The target is the iron donor protein CyaY from Orientia.

Target sequence: MLENDFVVLASKAISQIADNIILEDPKGIIDINFVDEMILYVTISTKQFVITGHTSARQIWVVSPISGPHHFSYINNRWLNRNKQDLLLLIHSEINQLINFNVHLNTSNE

Starting minibinder sequence: SPEAEKLKRQQSIAAQLIQSFGEVLKDAVEDFPEKVASGEIDEDGPDGLPAFKERLKEFVAAMAKELSPDLKKLYAQ

None of these binders was made or tested, and all structures and binding effects are predictions.

The first mutant carried S20R, in the binder's first helix, where the serine lay against the target's W61. With S20R, interaction with the target was predicted to be strongly disfavoured. No reliable binding arrangement emerged, perhaps because a long, charged arginine could not fit beside the tryptophan ring.

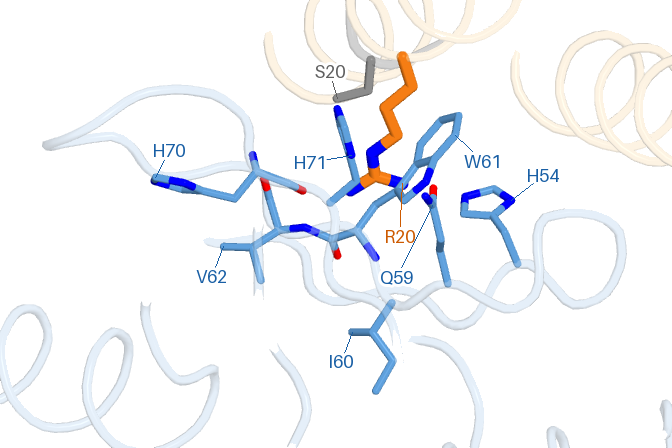
S20R laid onto the earlier design's pose near target W61 and H71, with the old side chain gray, the new one orange and target residues blue. Dashes in these pictures mark polar contacts in a single prediction; a bond that most other predictions lack is treated as absent in the text.

A62G, in the second helix, replaced an alanine that only grazed the target's S56. In this mutant, predicted recognition of the target was better, and A62G was kept. The glycine backbone hydrogen-bonded to S56, suggesting that losing the methyl group let the helix settle closer. Elsewhere, binder S20 and M63 gained contacts with target H71 and H54, respectively, while binder Q16 lost a hydrogen bond to target S64 and binder Q19 lost touch with target P69.

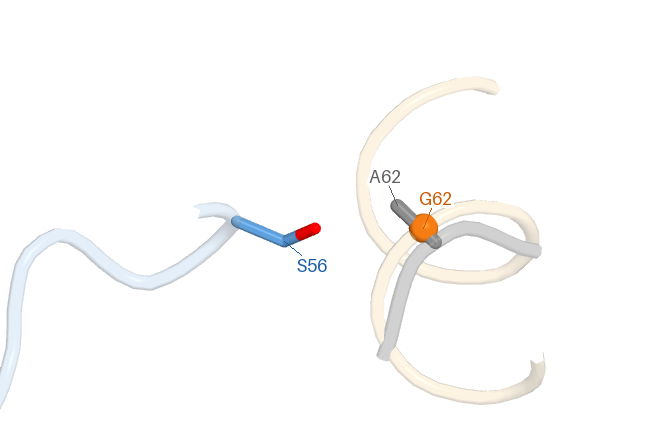
A62G beside target S56.

E66H replaced a second-helix glutamate that hydrogen-bonded to target H54 and S56 and to the backbone of T55 and S56. This mutant was predicted to be a far poorer binder than the best design so far. It could not be placed with confidence, probably because histidine cannot reproduce a carboxylate's network of hydrogen bonds.

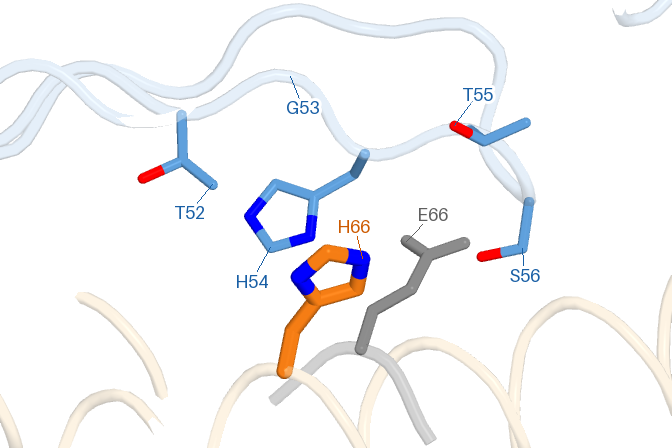
E66H beside target H54, T55 and S56.

E5T+V24Q changed two first-helix residues: E5 had no lasting target contact, while V24 rested on target W61 and H71. Incorporating the pair was expected to reduce affinity sharply. No convincing complex formed. A polar amide replacing a hydrophobic contact is the likelier cause, although the substitutions were not separated.

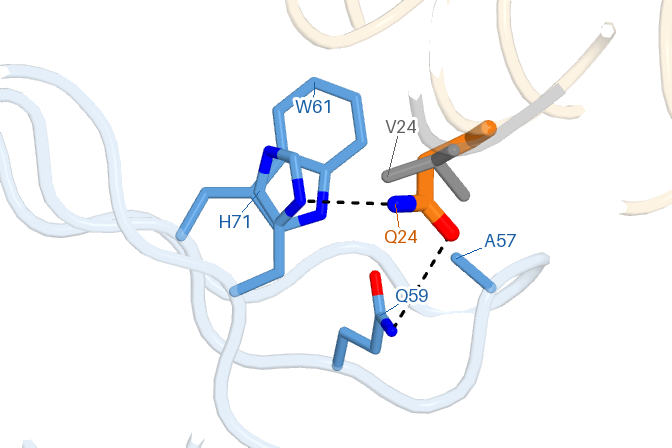
V24Q near target Q59, W61 and H71.

S20V replaced the serine that now touched target W61 and hydrogen-bonded to H71. Modelled binding after S20V was greatly improved, and the substitution joined A62G. Valine gave up the hydrogen bond but nestled against target W61, P69 and H71, whose rings apparently suit a compact hydrophobic group. The gain came despite binder M63 losing its contact with target H54, and binder E66 its hydrogen bond to that histidine.

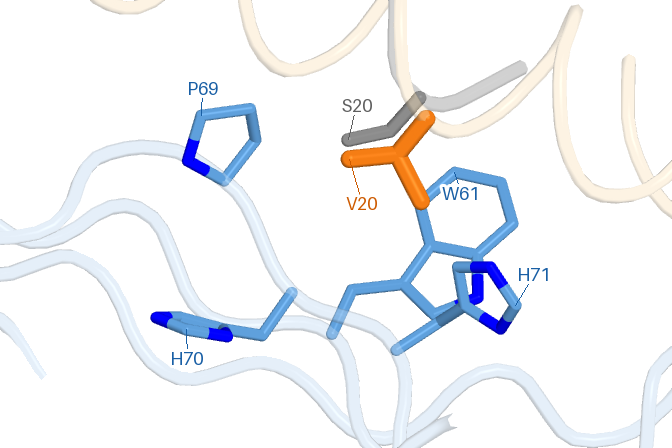
S20V among target W61, P69 and H71.

F59L+D70E altered the second helix, where F59 leaned on target S56 and A57 and D70 hydrogen-bonded to target H54. Following these substitutions, the target was predicted to be bound far worse than by the best design so far. Leucine touched only A57, and the longer glutamate traded H54 for target Y41. Binder E66 also lost packing against target T55 and S56, and binder K73 lost a salt bridge to target D36, suggesting that the pair unsettled the helix.

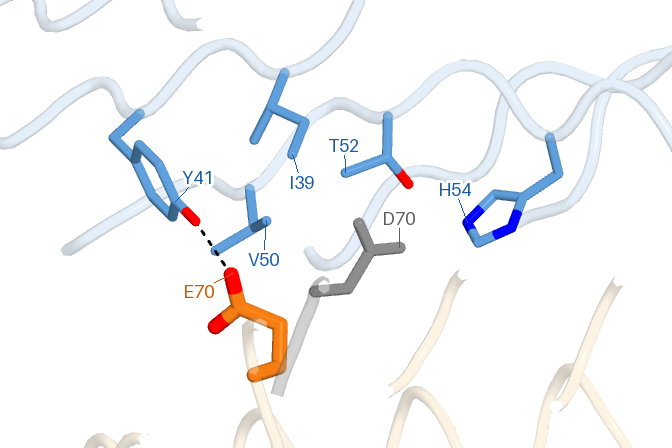
D70E near target Y41 and H54.

F59Y added a hydroxyl to the binder ring that lay against target S56 and A57. With this substitution, the computed interaction was essentially unaffected, and F59 stayed. Tyrosine made the same contacts, so its hydroxyl seemed to add little.

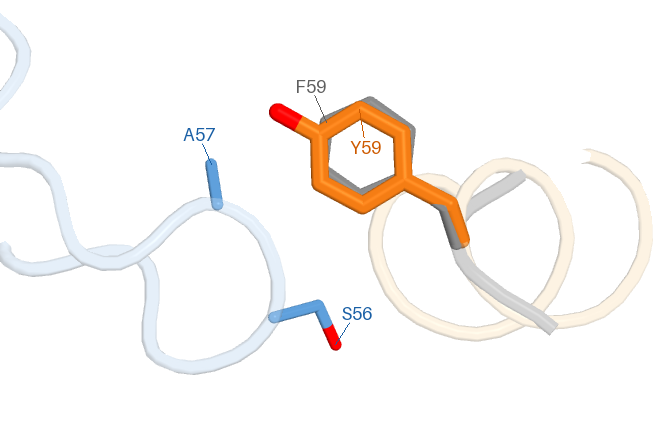
F59Y beside target S56 and A57.

Q16I replaced a first-helix glutamine lying across target V63 and P69. In this mutant, predicted recognition was much poorer, with no dependable bound structure. Isoleucine branches close to the backbone and may not fit where the slender, flexible glutamine did.

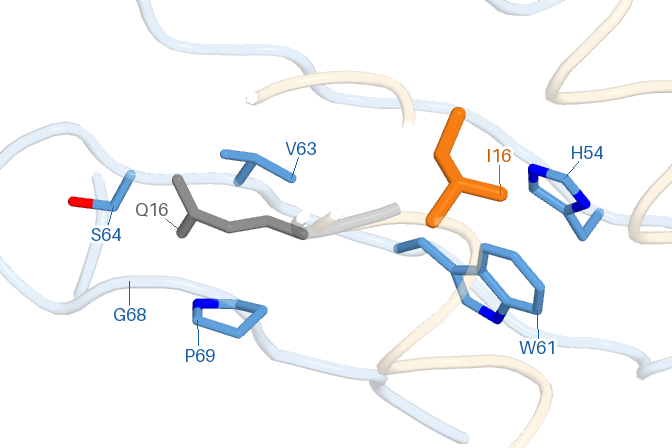
Q16I laid onto the earlier design's pose near target V63 and P69.

Q77V changed the binder's last residue, which touched target Y41 and hydrogen-bonded to target Q48. The mutant was expected to be a far poorer binder than the best design so far. Valine merely brushed target N33, probably lacking both the reach and the amide for the old contacts. A new hydrogen bond from binder R9 to Q48 evidently did not compensate.

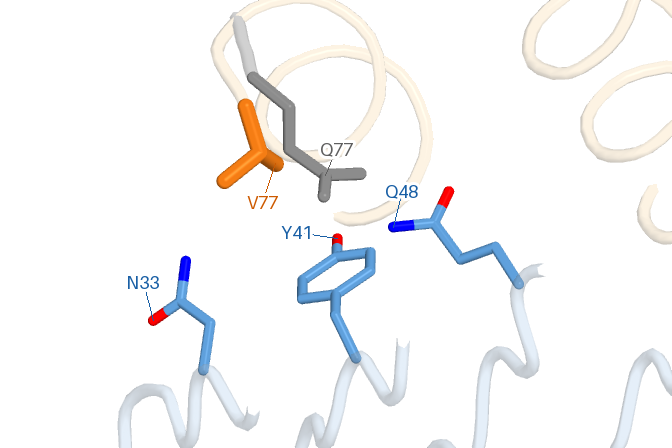
Q77V with target N33, Y41 and Q48.

M63L+D70T replaced a second-helix methionine touching target A57 and W61, and the aspartate bonded to target H54. Incorporating both was predicted to boost affinity, and they were carried forward with S20V and A62G. Leucine fitted against target H54, S56 and W61, while threonine met target I39 and T52 and made a backbone hydrogen bond to Y41. Binder E66 regained its hydrogen bond to H54, and binder K73 and L74 settled against Y41, though L74 lost its backbone bond there. Broader packing may explain the gain, but neither substitution can be credited alone.

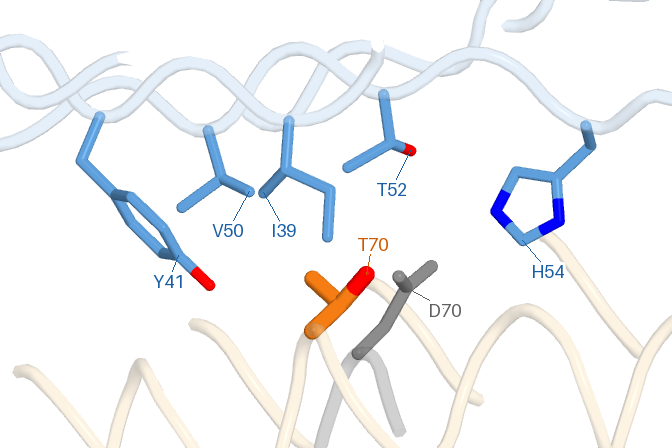
D70T among target I39, Y41, T52 and H54.

K8A shortened a first-helix lysine that had no persistent contact with the target. Computed binding afterwards was about unchanged, and K8 was retained. Alanine likewise found no steady partner, as expected outside the interface.

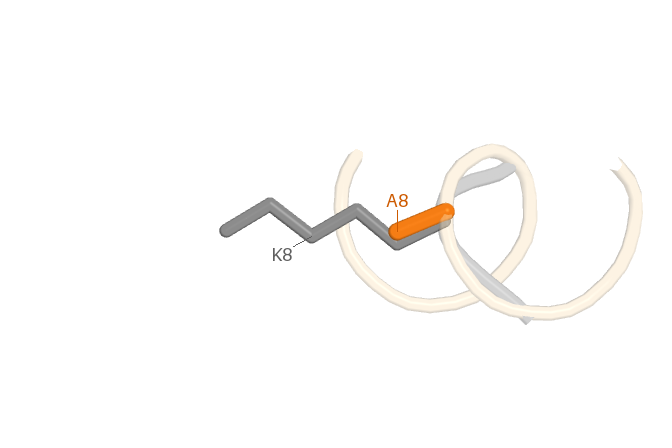
K8A, with no target residue near enough to draw.

F59L, this time alone, replaced the binder ring resting on target S56 and A57. Following it, the target was predicted to be bound about as well as by the best design so far, which kept F59. Leucine preserved both contacts. This points to D70E as the trouble in F59L+D70E, although the surrounding sequence had since changed.

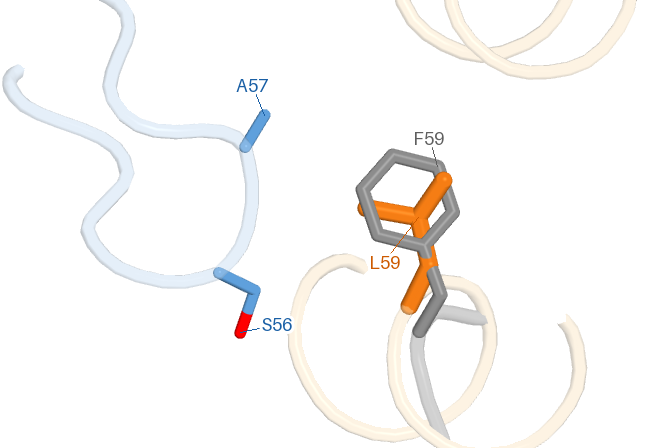
F59L beside target S56 and A57.

V24A trimmed the binder valine that now sat against target Q59, W61 and H71. With V24A, the modelled interaction was strongly disfavoured. Alanine scarcely reached Q59 and W61, and binder L67 lost contact with target H54. Valine's two methyl groups probably filled space that alanine left empty.

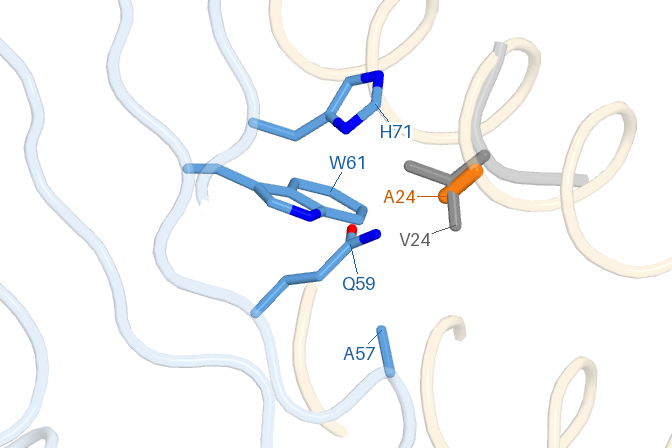
V24A near target Q59, W61 and H71.

V20Q+V24T replaced both binder valines that shared target W61 and H71. In this mutant, predicted recognition was far poorer. The binder adopted a different pose, with Q20 on target Y41, and T24 against target V63, S64 and P65 while hydrogen-bonding to the backbone of Q48. Added polarity plausibly spoiled the hydrophobic match around W61, though each substitution's share is unknown.

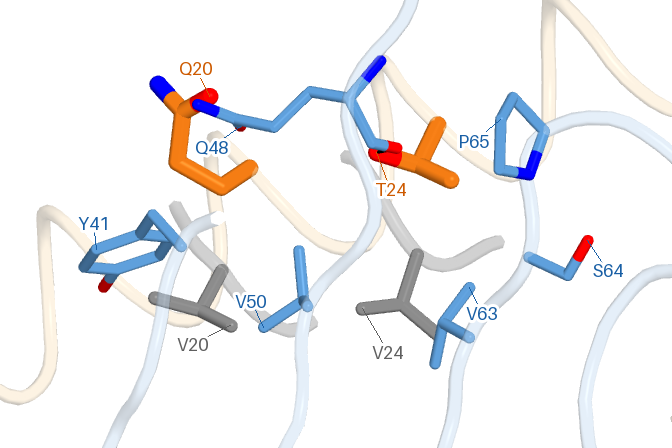
V20Q+V24T near target Y41, Q48 and V63, with the old binder laid onto the new pose.

E23T+G62V changed one residue in each helix: E23 skimmed target H71 and R82, and G62 now only skimmed target S56. The result was predicted to be a much poorer binder than the best design so far. No trustworthy pose was found. Crowding by valine would fit the earlier preference for glycine over alanine, but E23T may also have contributed.

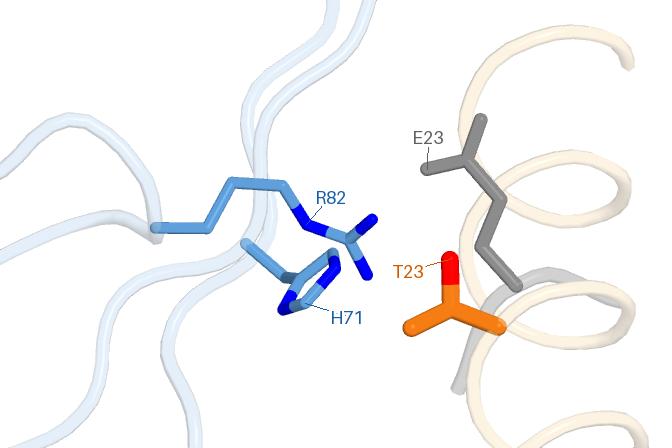
E23T laid onto the earlier design's pose near target H71 and R82.

K73R replaced a second-helix lysine that lay along target V35 and Y41 and formed a salt bridge with D36. Incorporating it was not expected to alter affinity appreciably, and lysine stayed. Arginine kept the packing without the salt bridge, suggesting that this charge pair was dispensable.

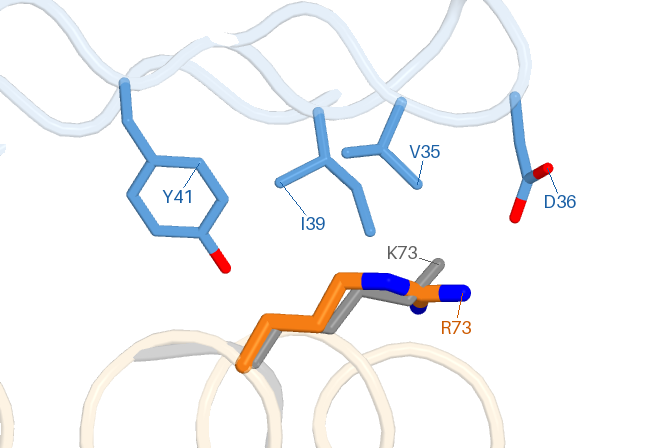
K73R with target V35, D36 and Y41.

L74V shortened a leucine that met target Y41 near the end of the second helix. Predicted binding after L74V was reduced. Valine hardly reached Y41, and binder L67, T70 and Q77 lost their respective interactions with target H54, I39 and Q48, although Q77 gained a hydrogen bond to target N33. Leucine's length may help seat this end of the binder.

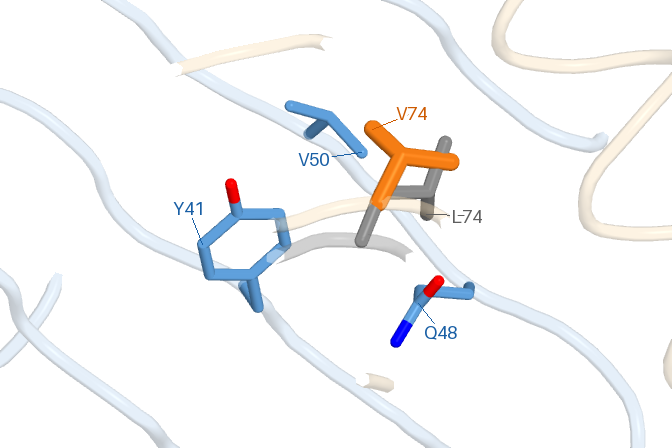
L74V near target Y41, Q48 and V50.

Q16V+Q77L replaced two binder glutamines, the first touching target V63 and P69, the second target Y41 and Q48. Following this pair, the target was expected to be bound far worse than by the best design so far. The complex could not be modelled confidently. Neither substitution was isolated, but the result echoed those of the hydrophobic replacements Q16I and Q77V.

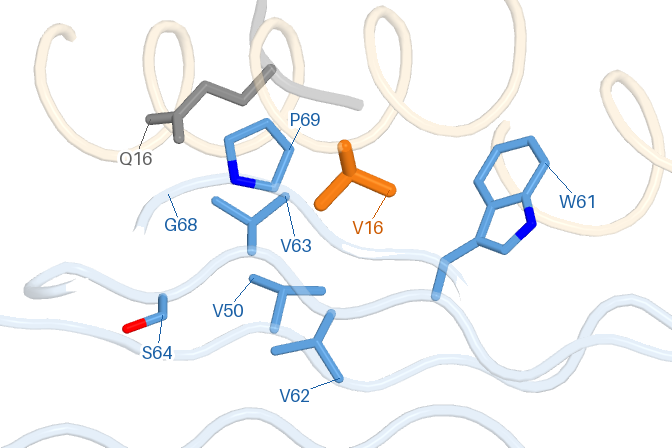
Q16V laid onto the earlier design's pose near target V63 and P69.

V20I added one carbon to the binder valine nestled among target W61, P69 and H71. With V20I, the predicted interaction was essentially unaffected, so valine remained. Isoleucine touched the same residues, suggesting room for a slightly larger hydrophobic group but no reward for it.

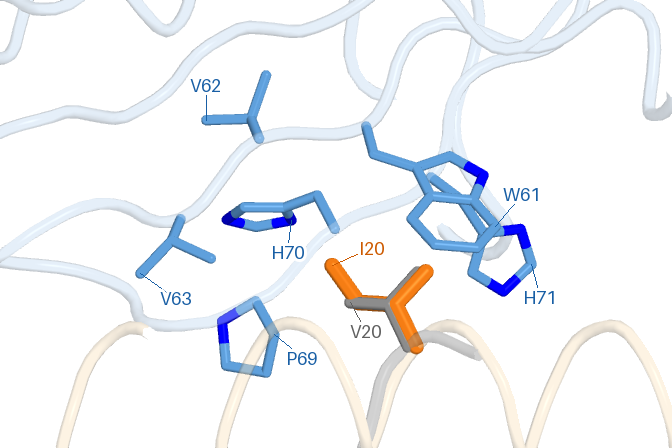
V20I among target W61, P69 and H71.

The best design overall carried S20V+A62G+M63L+D70T and was predicted to bind far better than the starting design, with a confidently modelled interface.

Final sequence: SPEAEKLKRQQSIAAQLIQVFGEVLKDAVEDFPEKVASGEIDEDGPDGLPAFKERLKEFVAGLAKELSPTLKKLYAQ

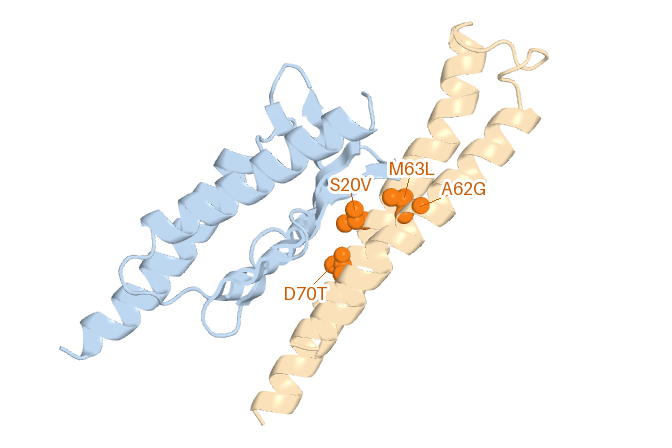
The final complex, with the target pale blue, the binder pale orange and the side chains that differ from the start as orange spheres.

Taken together, the predictions favoured a binder whose first helix covered the target's W61, P69 and H71 with compact hydrophobic side chains: valine or isoleucine at binder position 20 and valine at 24. They also favoured keeping glutamine at 16, against target V63 and P69. In the second helix, they preferred glycine at 62 and glutamate at 66, hydrogen-bonded to target H54, T55 and S56. Leucine at 63 and threonine at 70 helped as a pair, while leucine at 74 and the terminal glutamine at 77 supplied the reach to target Y41, with the glutamine also bonding to Q48.

Binder positions 8, 59 and 73 tolerated the single substitutions tried. The predictions argued against arginine at 20, alanine at 24, histidine at 66, a shorter side chain at 74, and branched hydrophobic replacements for the glutamines at 16 and 77. On the weaker evidence of paired substitutions, they also discouraged glutamate at 70, bulk at 62, and polar replacements for the valines at 20 and 24.